# Shaping a minibinder against a helical face of Polaribacter filamentus lysozyme

The binder covers a largely hydrophobic helix face on lysozyme from Polaribacter filamentus, along with a neighbouring strand and some polar loops.

Target sequence: MSKLKYLIIHCTATPEGREVTKEDIEQWHLVERGWSRVGYRDIIHLNGGLENLIDYNQDDTIDPWEISNGAHGFNGNSAHVVYVGGTEKNDIKKSKDTRTFEQHRSLQLYVLFMILRHPNIKVIGHNEVSKKDCPGFNVGEWLRSICVDEINIGLKK

Starting 79-residue minibinder: DREHKVVRQIIDVLKEVYFEVVVEENEVGNVEPPEIDLLRSEDGNSFSLIIRAGGKEFTIYAPNIYEVFYQVLKNFADR

This is the structural model for those sequences.
Amino acid sequence: MSKLKYLIIHCTATPEGREVTKEDIEQWHLVERGWSRVGYRDIIHLNGGLENLIDYNQDDTIDPWEISNGAHGFNGNSAHVVYVGGTEKNDIKKSKDTRTFEQHRSLQLYVLFMILRHPNIKVIGHNEVSKKDCPGFNVGEWLRSICVDEINIGLKK
Amino acid sequence: DREHKVVRQIIDVLKEVYFEVVVEENEVGNVEPPEIDLLRSEDGNSFSLIIRAGGKEFTIYAPNIYEVFYQVLKNFADR
Repeated sequence: MSKLKYLIIHCTATPEGREVTKEDIEQWHLVERGWSRVGYRDIIHLNGGLENLIDYNQDDTIDPWEISNGAHGFNGNSAHVVYVGGTEKNDIKKSKDTRTFEQHRSLQLYVLFMILRHPNIKVIGHNEVSKKDCPGFNVGEWLRSICVDEINIGLKK
Repeated sequence: DREHKVVRQIIDVLKEVYFEVVVEENEVGNVEPPEIDLLRSEDGNSFSLIIRAGGKEFTIYAPNIYEVFYQVLKNFADR
């Protein structure tokens, strides 16, 4: 097994303000997609609540619910966190940074905890390793705005 | 060192979050700032984080510092 190298930030790609449950994610990934397990480690709800979606140990990675089109040599070395939201309220085709104030803080803490646990981890957005607009914002710019060390930002130094 | 910087950043965010809770719950009068103590056990094998805000005390303990902070995140949403 590879060491954890990346934290990838996702959104559910659902309209601003619409709730998404663990059961919704399970329906999408396990039933509709036929995956053997859910593709996200944890979900951050609209109220900032953190909910664990799959069991993992410290060194496990969440593999291949959705492999990036641009990921060269992807080998199961990433953890995935998702926030509920990511599209405009009235247009699911329009990506938007829909993070509530509480989701901003929870995601900030999640990132900082991951860096504390994995000092050299690279934090990236799904849109840095795929053609998708998910998670609806520029993760690198956000991380700089909250003073995350450059060593932990992005795929490139 | 970088570990200390990350711990400081976490504590600063927690102070902001719990300050907002104290203000909302005490709408009048003096609002005391939240207190956060990170304590290491005498044998060095465990940590506890104590958060005192709004007349309430909340304690988390775990065998290492990042597990303490991970559990804080899970409890953050339950406040």

Every structure and outcome here is computed, with no binding measurements behind it.

Target Leu109, Leu112, Phe113 and Leu116 form the middle of the site, with Phe101 and Arg105 at one end and Pro119, Asp149 and Asn152 at the other. Binder helix 1 runs between these ends, while helix 2 lies alongside and reaches the target strand at Gly49 and Leu50. Each round modifies the current lead, meaning the best design so far.

## The ends and flanks of the binder helices

Round 1 swaps binder Glu3, which rests against target Leu116, to Ile. Predicted affinity is about the same, so the starting design remains the current lead. Ile3 meets target Pro119 instead, apparently an even trade.

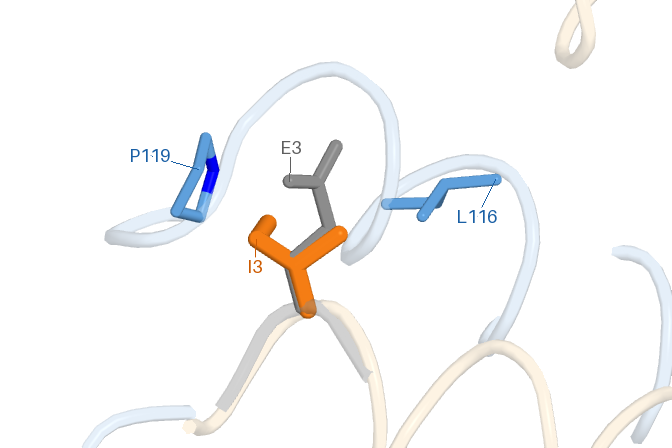
Glu3 to Ile near target Leu116 and Pro119, with the old side chain gray, the new one orange and target residues blue. Here and below, any dashes link polar atoms that lie close in one sampled model; a bond that most other predictions lack is treated as absent in the text.

Round 2 combines Arg2 to Lys with Ala77 to Val. Arg2 hydrogen-bonds to target Asn152 and the Pro119 backbone, pairs with Asp149 and touches Ile151, while Ala77 sits against target Gly49. Predicted affinity hardly moves, and neither swap is kept. Lysine preserves the salt bridge and the Asn152 bond, and valine still meets Gly49, so both seem adequate substitutes.

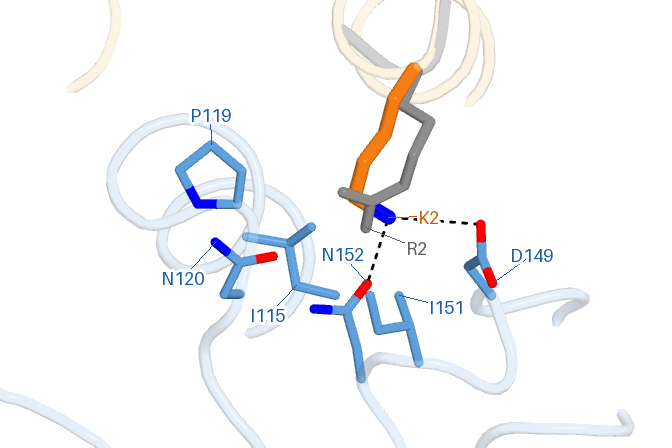
Arg2 to Lys, with target Ile115, Pro119, Asn120, Asp149, Ile151 and Asn152.

Round 3 changes the binder's terminal Arg79, which grazes target Glu102, to Asn. With predicted affinity essentially level, Arg79 stays. Asn79 finds no lasting partner, suggesting that the original contact contributes little.

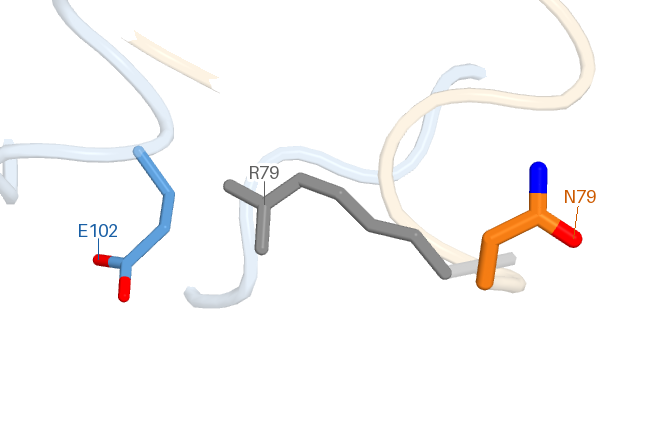
Arg79 to Asn, with target Glu102.

Round 4 makes two swaps on helix 2, Glu67 to Asp and Phe76 to Gln. Glu67 brushes target Gln58, and Phe76 lies against target Ser106. The pair leaves predicted affinity about where it was and is dropped. Asp67 has no steady contact, and Gln76 only skims target Glu102, Arg105 and Ser106. Binder Tyr66 takes over Tyr70's hydrogen bond to target Asp42, and binder Ile65 reaches target Phe113, shifts that may offset the losses.

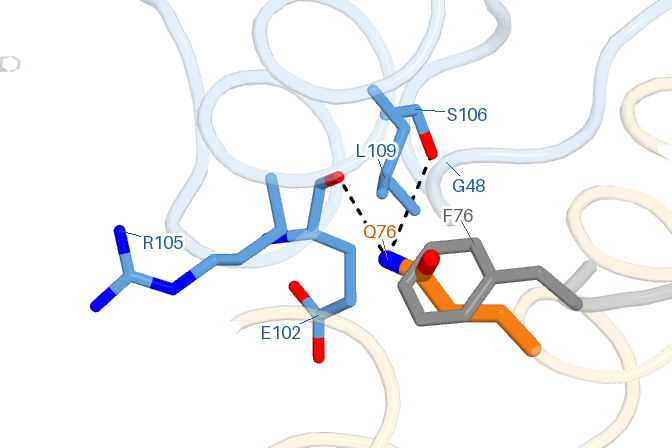
Phe76 to Gln, with target Gly48, Glu102, Arg105, Ser106 and Leu109.

## The scaffold and the end near target Arg105

Round 5 pairs Val22 to Glu in helix 1 with Pro34 to Val in a loop. Neither original residue has a steady target contact. Predicted affinity is higher, and both swaps enter the current lead. The new residues also stay off the target, but binder Glu20 gains a salt bridge to target Arg105, and target Phe113 now meets binder Tyr70 in place of Ile10 and Phe69. The benefit may be indirect, and neither swap can be credited alone.

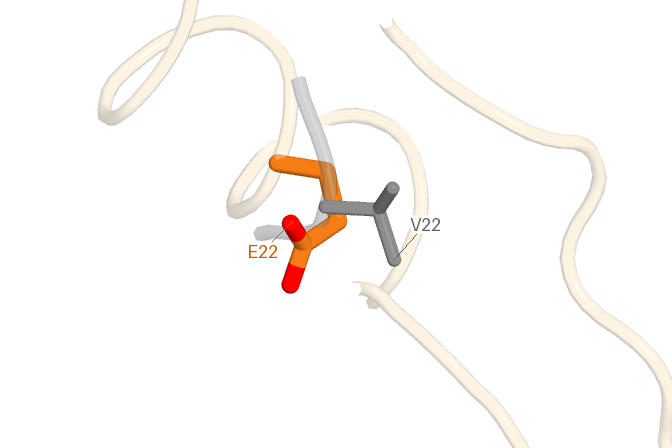
Val22 to Glu, with no target residue near enough to draw.

Round 6 swaps Asn45, a binder loop residue off the interface, to Asp. There is no real change in predicted affinity, and Asn45 is retained. Asp45 likewise has no target partner, which probably makes its charge unimportant.

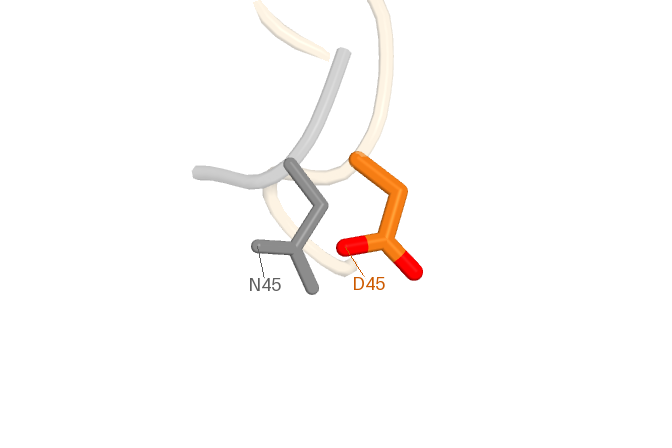
Asn45 to Asp, with no target residue close enough to show.

Round 7 shortens binder Glu20 to Asp. The glutamate lies against target Phe101 and pairs with Arg105. Predicted affinity comes out lower, so Glu20 stays. Asp20 holds neither contact, plausibly because it is one methylene shorter.

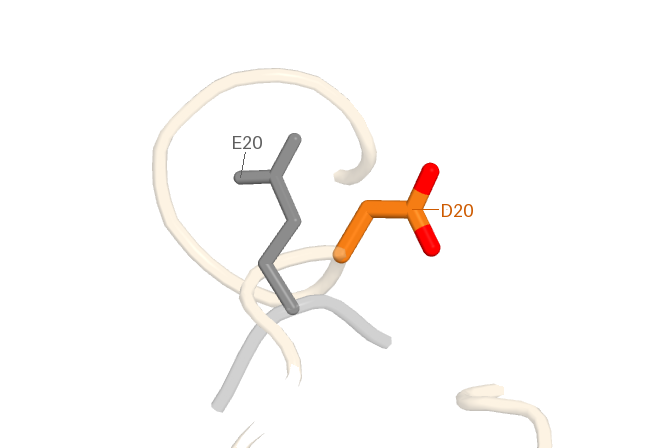
Glu20 to Asp, with the old binder overlaid on the new pose and no target residue near enough to draw.

## The hydrophobic middle and its borders

Round 8 tries Tyr70 to Phe with Lys74 to Ile on helix 2. Tyr70 hydrogen-bonds to target Tyr56 and leans on Phe113, while Lys74 lightly touches target Leu50 and Asn52. Predicted affinity is similar, and the current lead stands. Phe70 keeps the Phe113 contact, and Ile74 just brushes Leu50. The tyrosine hydroxyl looks dispensable, at least in this pairing.

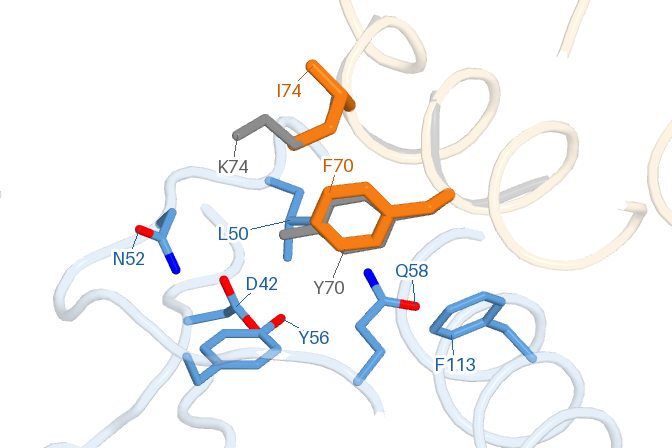
Tyr70 to Phe and Lys74 to Ile, with target Asp42, Leu50, Asn52, Tyr56, Gln58 and Phe113.

Round 9 changes Val6 to Arg on helix 1, where the valine contacts target Leu112 and Leu116. The result is higher predicted affinity, and Arg6 is carried forward. It lies along target Ile115, Leu116 and Pro119, although binder Arg2 loses its links to target Asp149 and Asn152. Arginine's long aliphatic stem can cover hydrophobic surface while its charged tip stays exposed, which may suit this border.

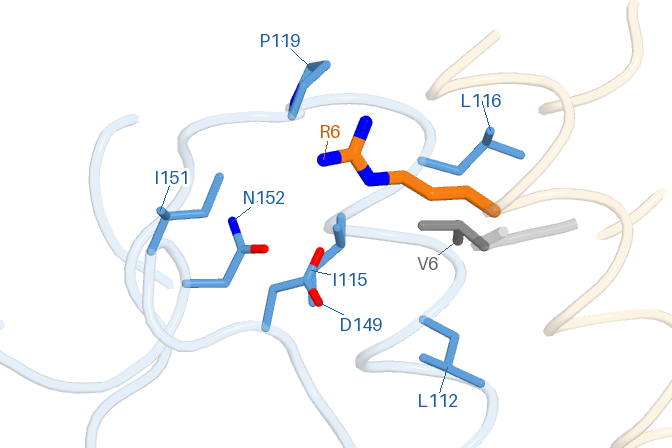
Val6 to Arg, with target Leu112, Ile115, Leu116, Pro119, Asp149, Ile151 and Asn152.

Round 10 brings Phe69 to Ile and Leu73 to Ile, both on helix 2. Phe69 touches target Leu116, and Leu73 nestles among target Leu50, Leu109 and Tyr110. Predicted affinity is much lower, and both are discarded. Ile69 now meets target Tyr110, Phe113 and Met114, while Ile73 meets Leu50 and Ser106. Beta-branched side chains may fit this helix face poorly, though the blame cannot be divided between them.

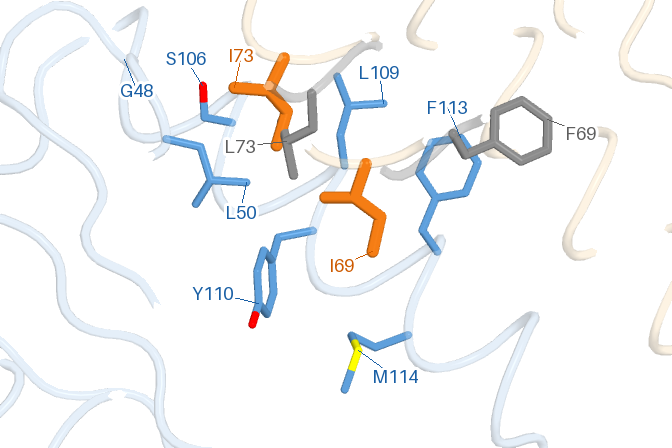
Phe69 to Ile and Leu73 to Ile, with target Leu50, Ser106, Leu109, Tyr110, Phe113 and Met114.

Round 11 combines Arg6 to Gln with Val7 to Leu. Arg6 spans target Ile115, Leu116 and Pro119, and Val7 touches Leu116. This gives far lower predicted affinity, so neither is adopted. Gln6 retains only Ile115, Leu7 still meets Leu116, and binder Arg2 regains its polar contacts. Reduced coverage at position 6 is a plausible cause, but the bulkier Leu7 could contribute.

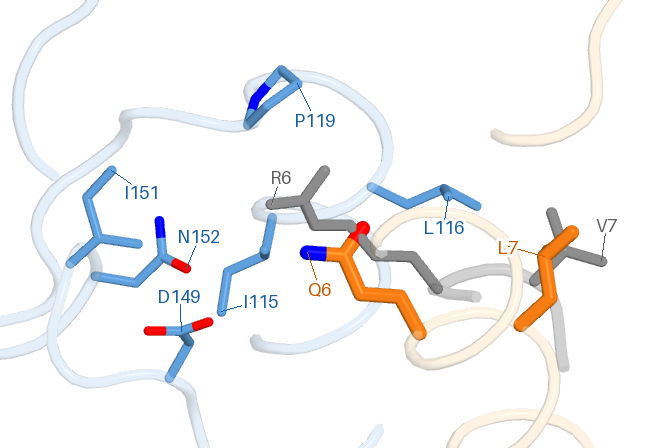
Arg6 to Gln and Val7 to Leu, with target Ile115, Leu116, Pro119, Asp149, Ile151 and Asn152.

## The target strand and the edges of the site

Round 12 swaps Asp78 to Asn at the end of helix 2, where the aspartate has no steady target contact. Predicted affinity is higher, making this the current lead. Asn78 hydrogen-bonds to the backbone of target Leu50, and binder Arg6 gains a bond to target Asn152. An amide can donate a hydrogen bond where a carboxylate cannot, which likely helps beside a strand.

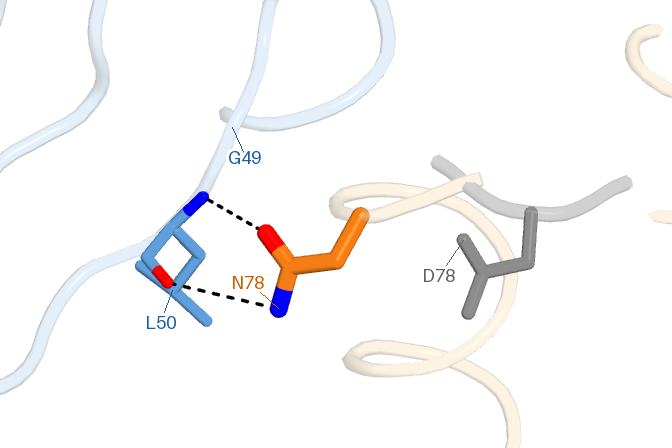
Asp78 to Asn near target Gly49 and Leu50, with the old binder overlaid on the new pose.

Round 13 takes binder Glu16, a salt-bridge partner of target Arg105, to Leu. The design has lower predicted affinity and is set aside. Leu16 only grazes Arg105, so the lost charge pairing is the likely cost.

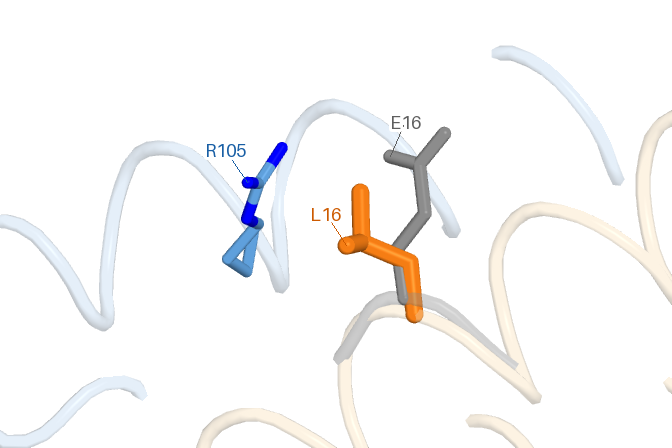
Glu16 to Leu, with target Arg105.

Round 14 returns binder Arg6 to Val. Here the arginine covers target Ile115 and Leu116 and bonds to Asn152. Predicted affinity is sharply lower, and Arg6 remains. Valine reaches only Leu116, which agrees with round 9 in suggesting that this position needs length.

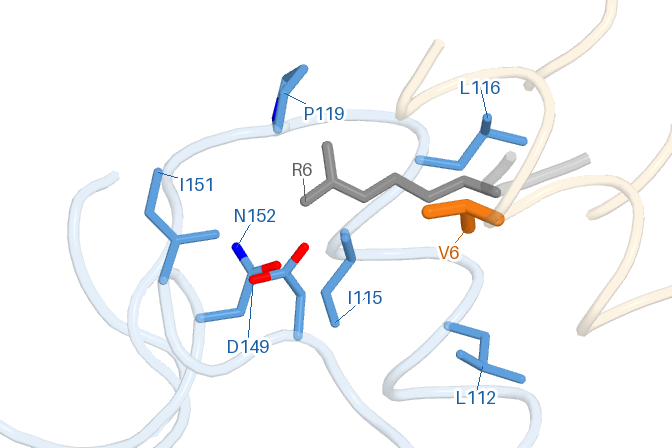
Arg6 to Val, with target Leu112, Ile115, Leu116, Pro119, Asp149, Ile151 and Asn152.

Round 15 changes Asn75 to His, at a helix 2 position with no lasting target contact. Predicted affinity ends up lower, so Asn75 is kept. His75 has no steady partner either, and the contacts do not explain the result.

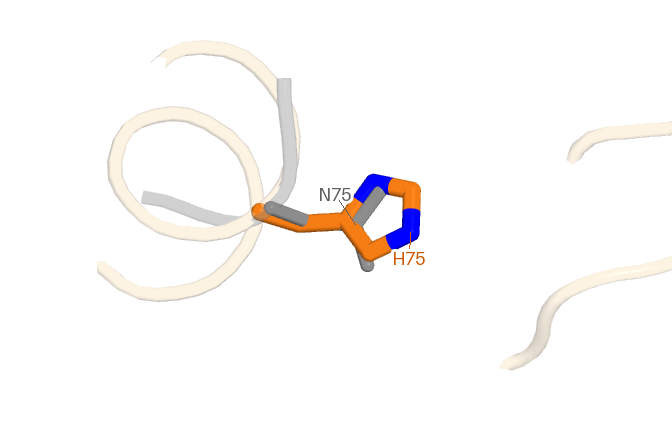
Asn75 to His, with no target residue within drawing range.

## Around target Phe101, Arg105 and Leu109

Round 16 tests binder Phe76 to Gln on its own. The ring now rests on target Arg105 and Leu109. Predicted affinity is much lower, and Phe76 stays. Gln76 merely skims target Gly48, Ser106 and Leu109, and binder Asn78 loses its bond to the strand. The same swap is tolerated in round 4, alongside Glu67 to Asp and with the ring starting against Ser106, so the ring's value seems to depend on its surroundings.

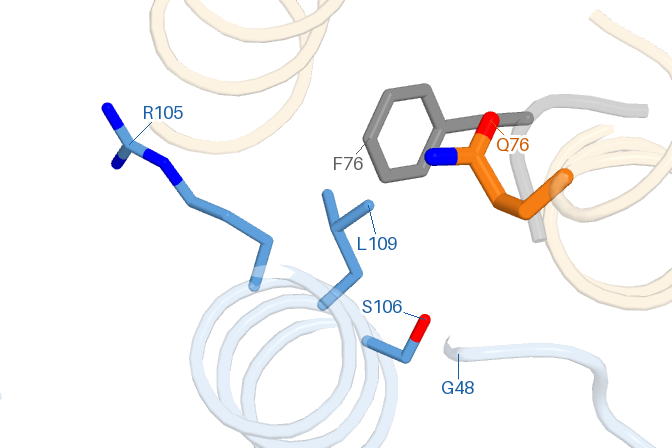
Phe76 to Gln, with target Gly48, Arg105, Ser106 and Leu109.

Round 17 swaps Val13 to Trp on helix 1, where valine sits among target Gln108, Leu109 and Leu112. Far lower predicted affinity follows, leaving the current lead unchanged. Trp13 keeps those neighbours and adds target Arg105, which loses its salt bridge to binder Glu16, pairs with binder Glu24 and lies near the like charge of binder Arg79. The large ring probably disturbs the charge network.

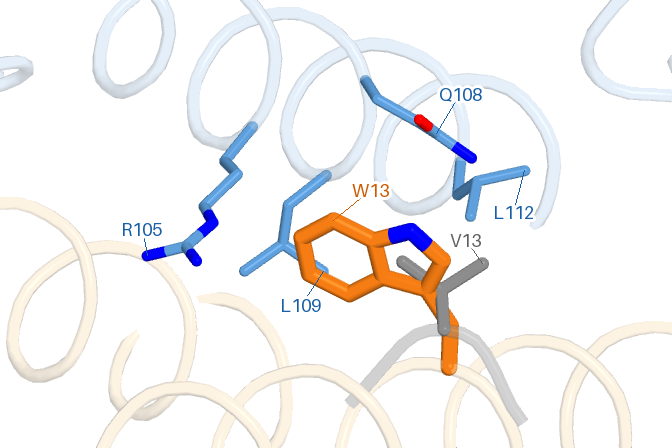
Val13 to Trp, with target Arg105, Gln108, Leu109 and Leu112.

Round 18 revisits Glu20 to Asp, with the binder's glutamate still touching target Phe101 and pairing with Arg105. This time predicted affinity is much lower, and the swap is again rejected. Asp20 keeps the salt bridge but misses Phe101, suggesting that charge alone is insufficient.

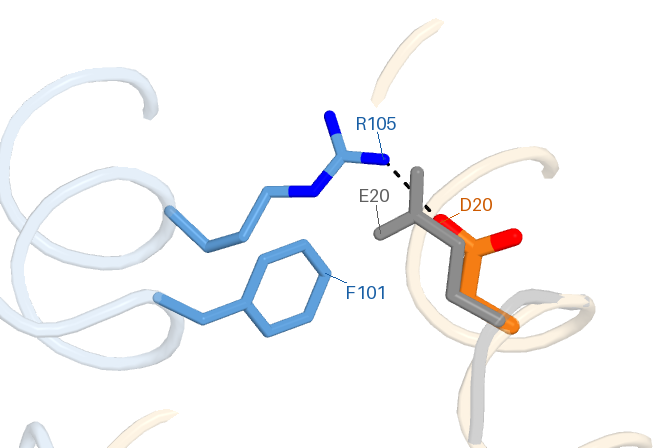
Glu20 to Asp, with target Phe101 and Arg105.

Round 19 changes Glu20 to Leu, starting from the same contacts. Predicted affinity is far lower, so the glutamate stays. Leu20 touches target Phe101 but cannot form the salt bridge. Together with the aspartate results, this implies that the position needs both reach and negative charge.

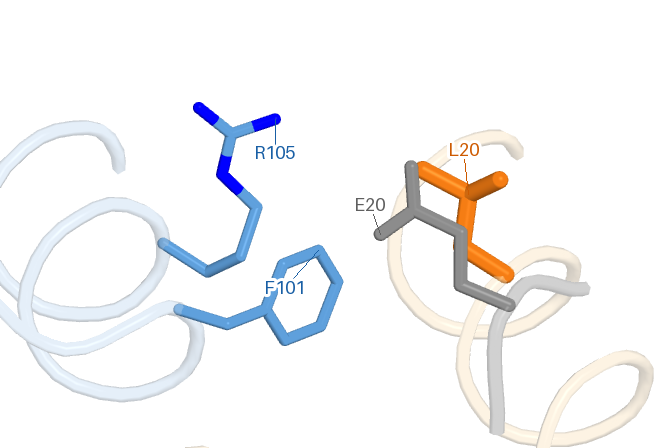
Glu20 to Leu, with target Phe101 and Arg105.

## The interface as a whole

The best design overall comes from round 12 and carries Val6 to Arg, Val22 to Glu, Pro34 to Val and Asp78 to Asn. Its predicted affinity is much higher than the starting design's, and its interface is modelled with confidence.

Final sequence: DREHKRVRQIIDVLKEVYFEVEVEENEVGNVEPVEIDLLRSEDGNSFSLIIRAGGKEFTIYAPNIYEVFYQVLKNFANR

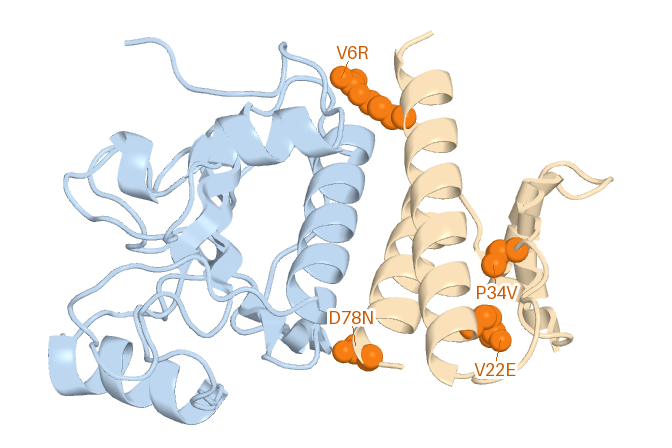
The final complex, with the target pale blue, the binder pale orange and side chains that differ from the start as orange spheres.

The predictions favor a closely fitted hydrophobic middle, with binder Ile10, Val13, Leu14, Tyr66, Phe69, Leu73 and Phe76 covering the target helix from Arg105 to Arg117. Binder position 70 adds an aromatic ring against target Phe113, where either Tyr or Phe appears acceptable.

At the edges they favor polar side chains with enough reach. Binder Glu16 and Glu20 pair with target Arg105, and Glu20 also covers Phe101. Binder Arg6 stretches over target Ile115 and Leu116 to Asn152, and binder Asn78 bonds to the target strand. Glu22 and Val34, away from the interface, are supported only as a pair.

In the binder, the predictions argue against tryptophan at 13, leucine in place of either glutamate facing Arg105, shorter side chains at 6 or 20, isoleucines at 69 and 73 together, histidine at 75, and glutamine at 76 once the ring there rests on target Arg105 and Leu109.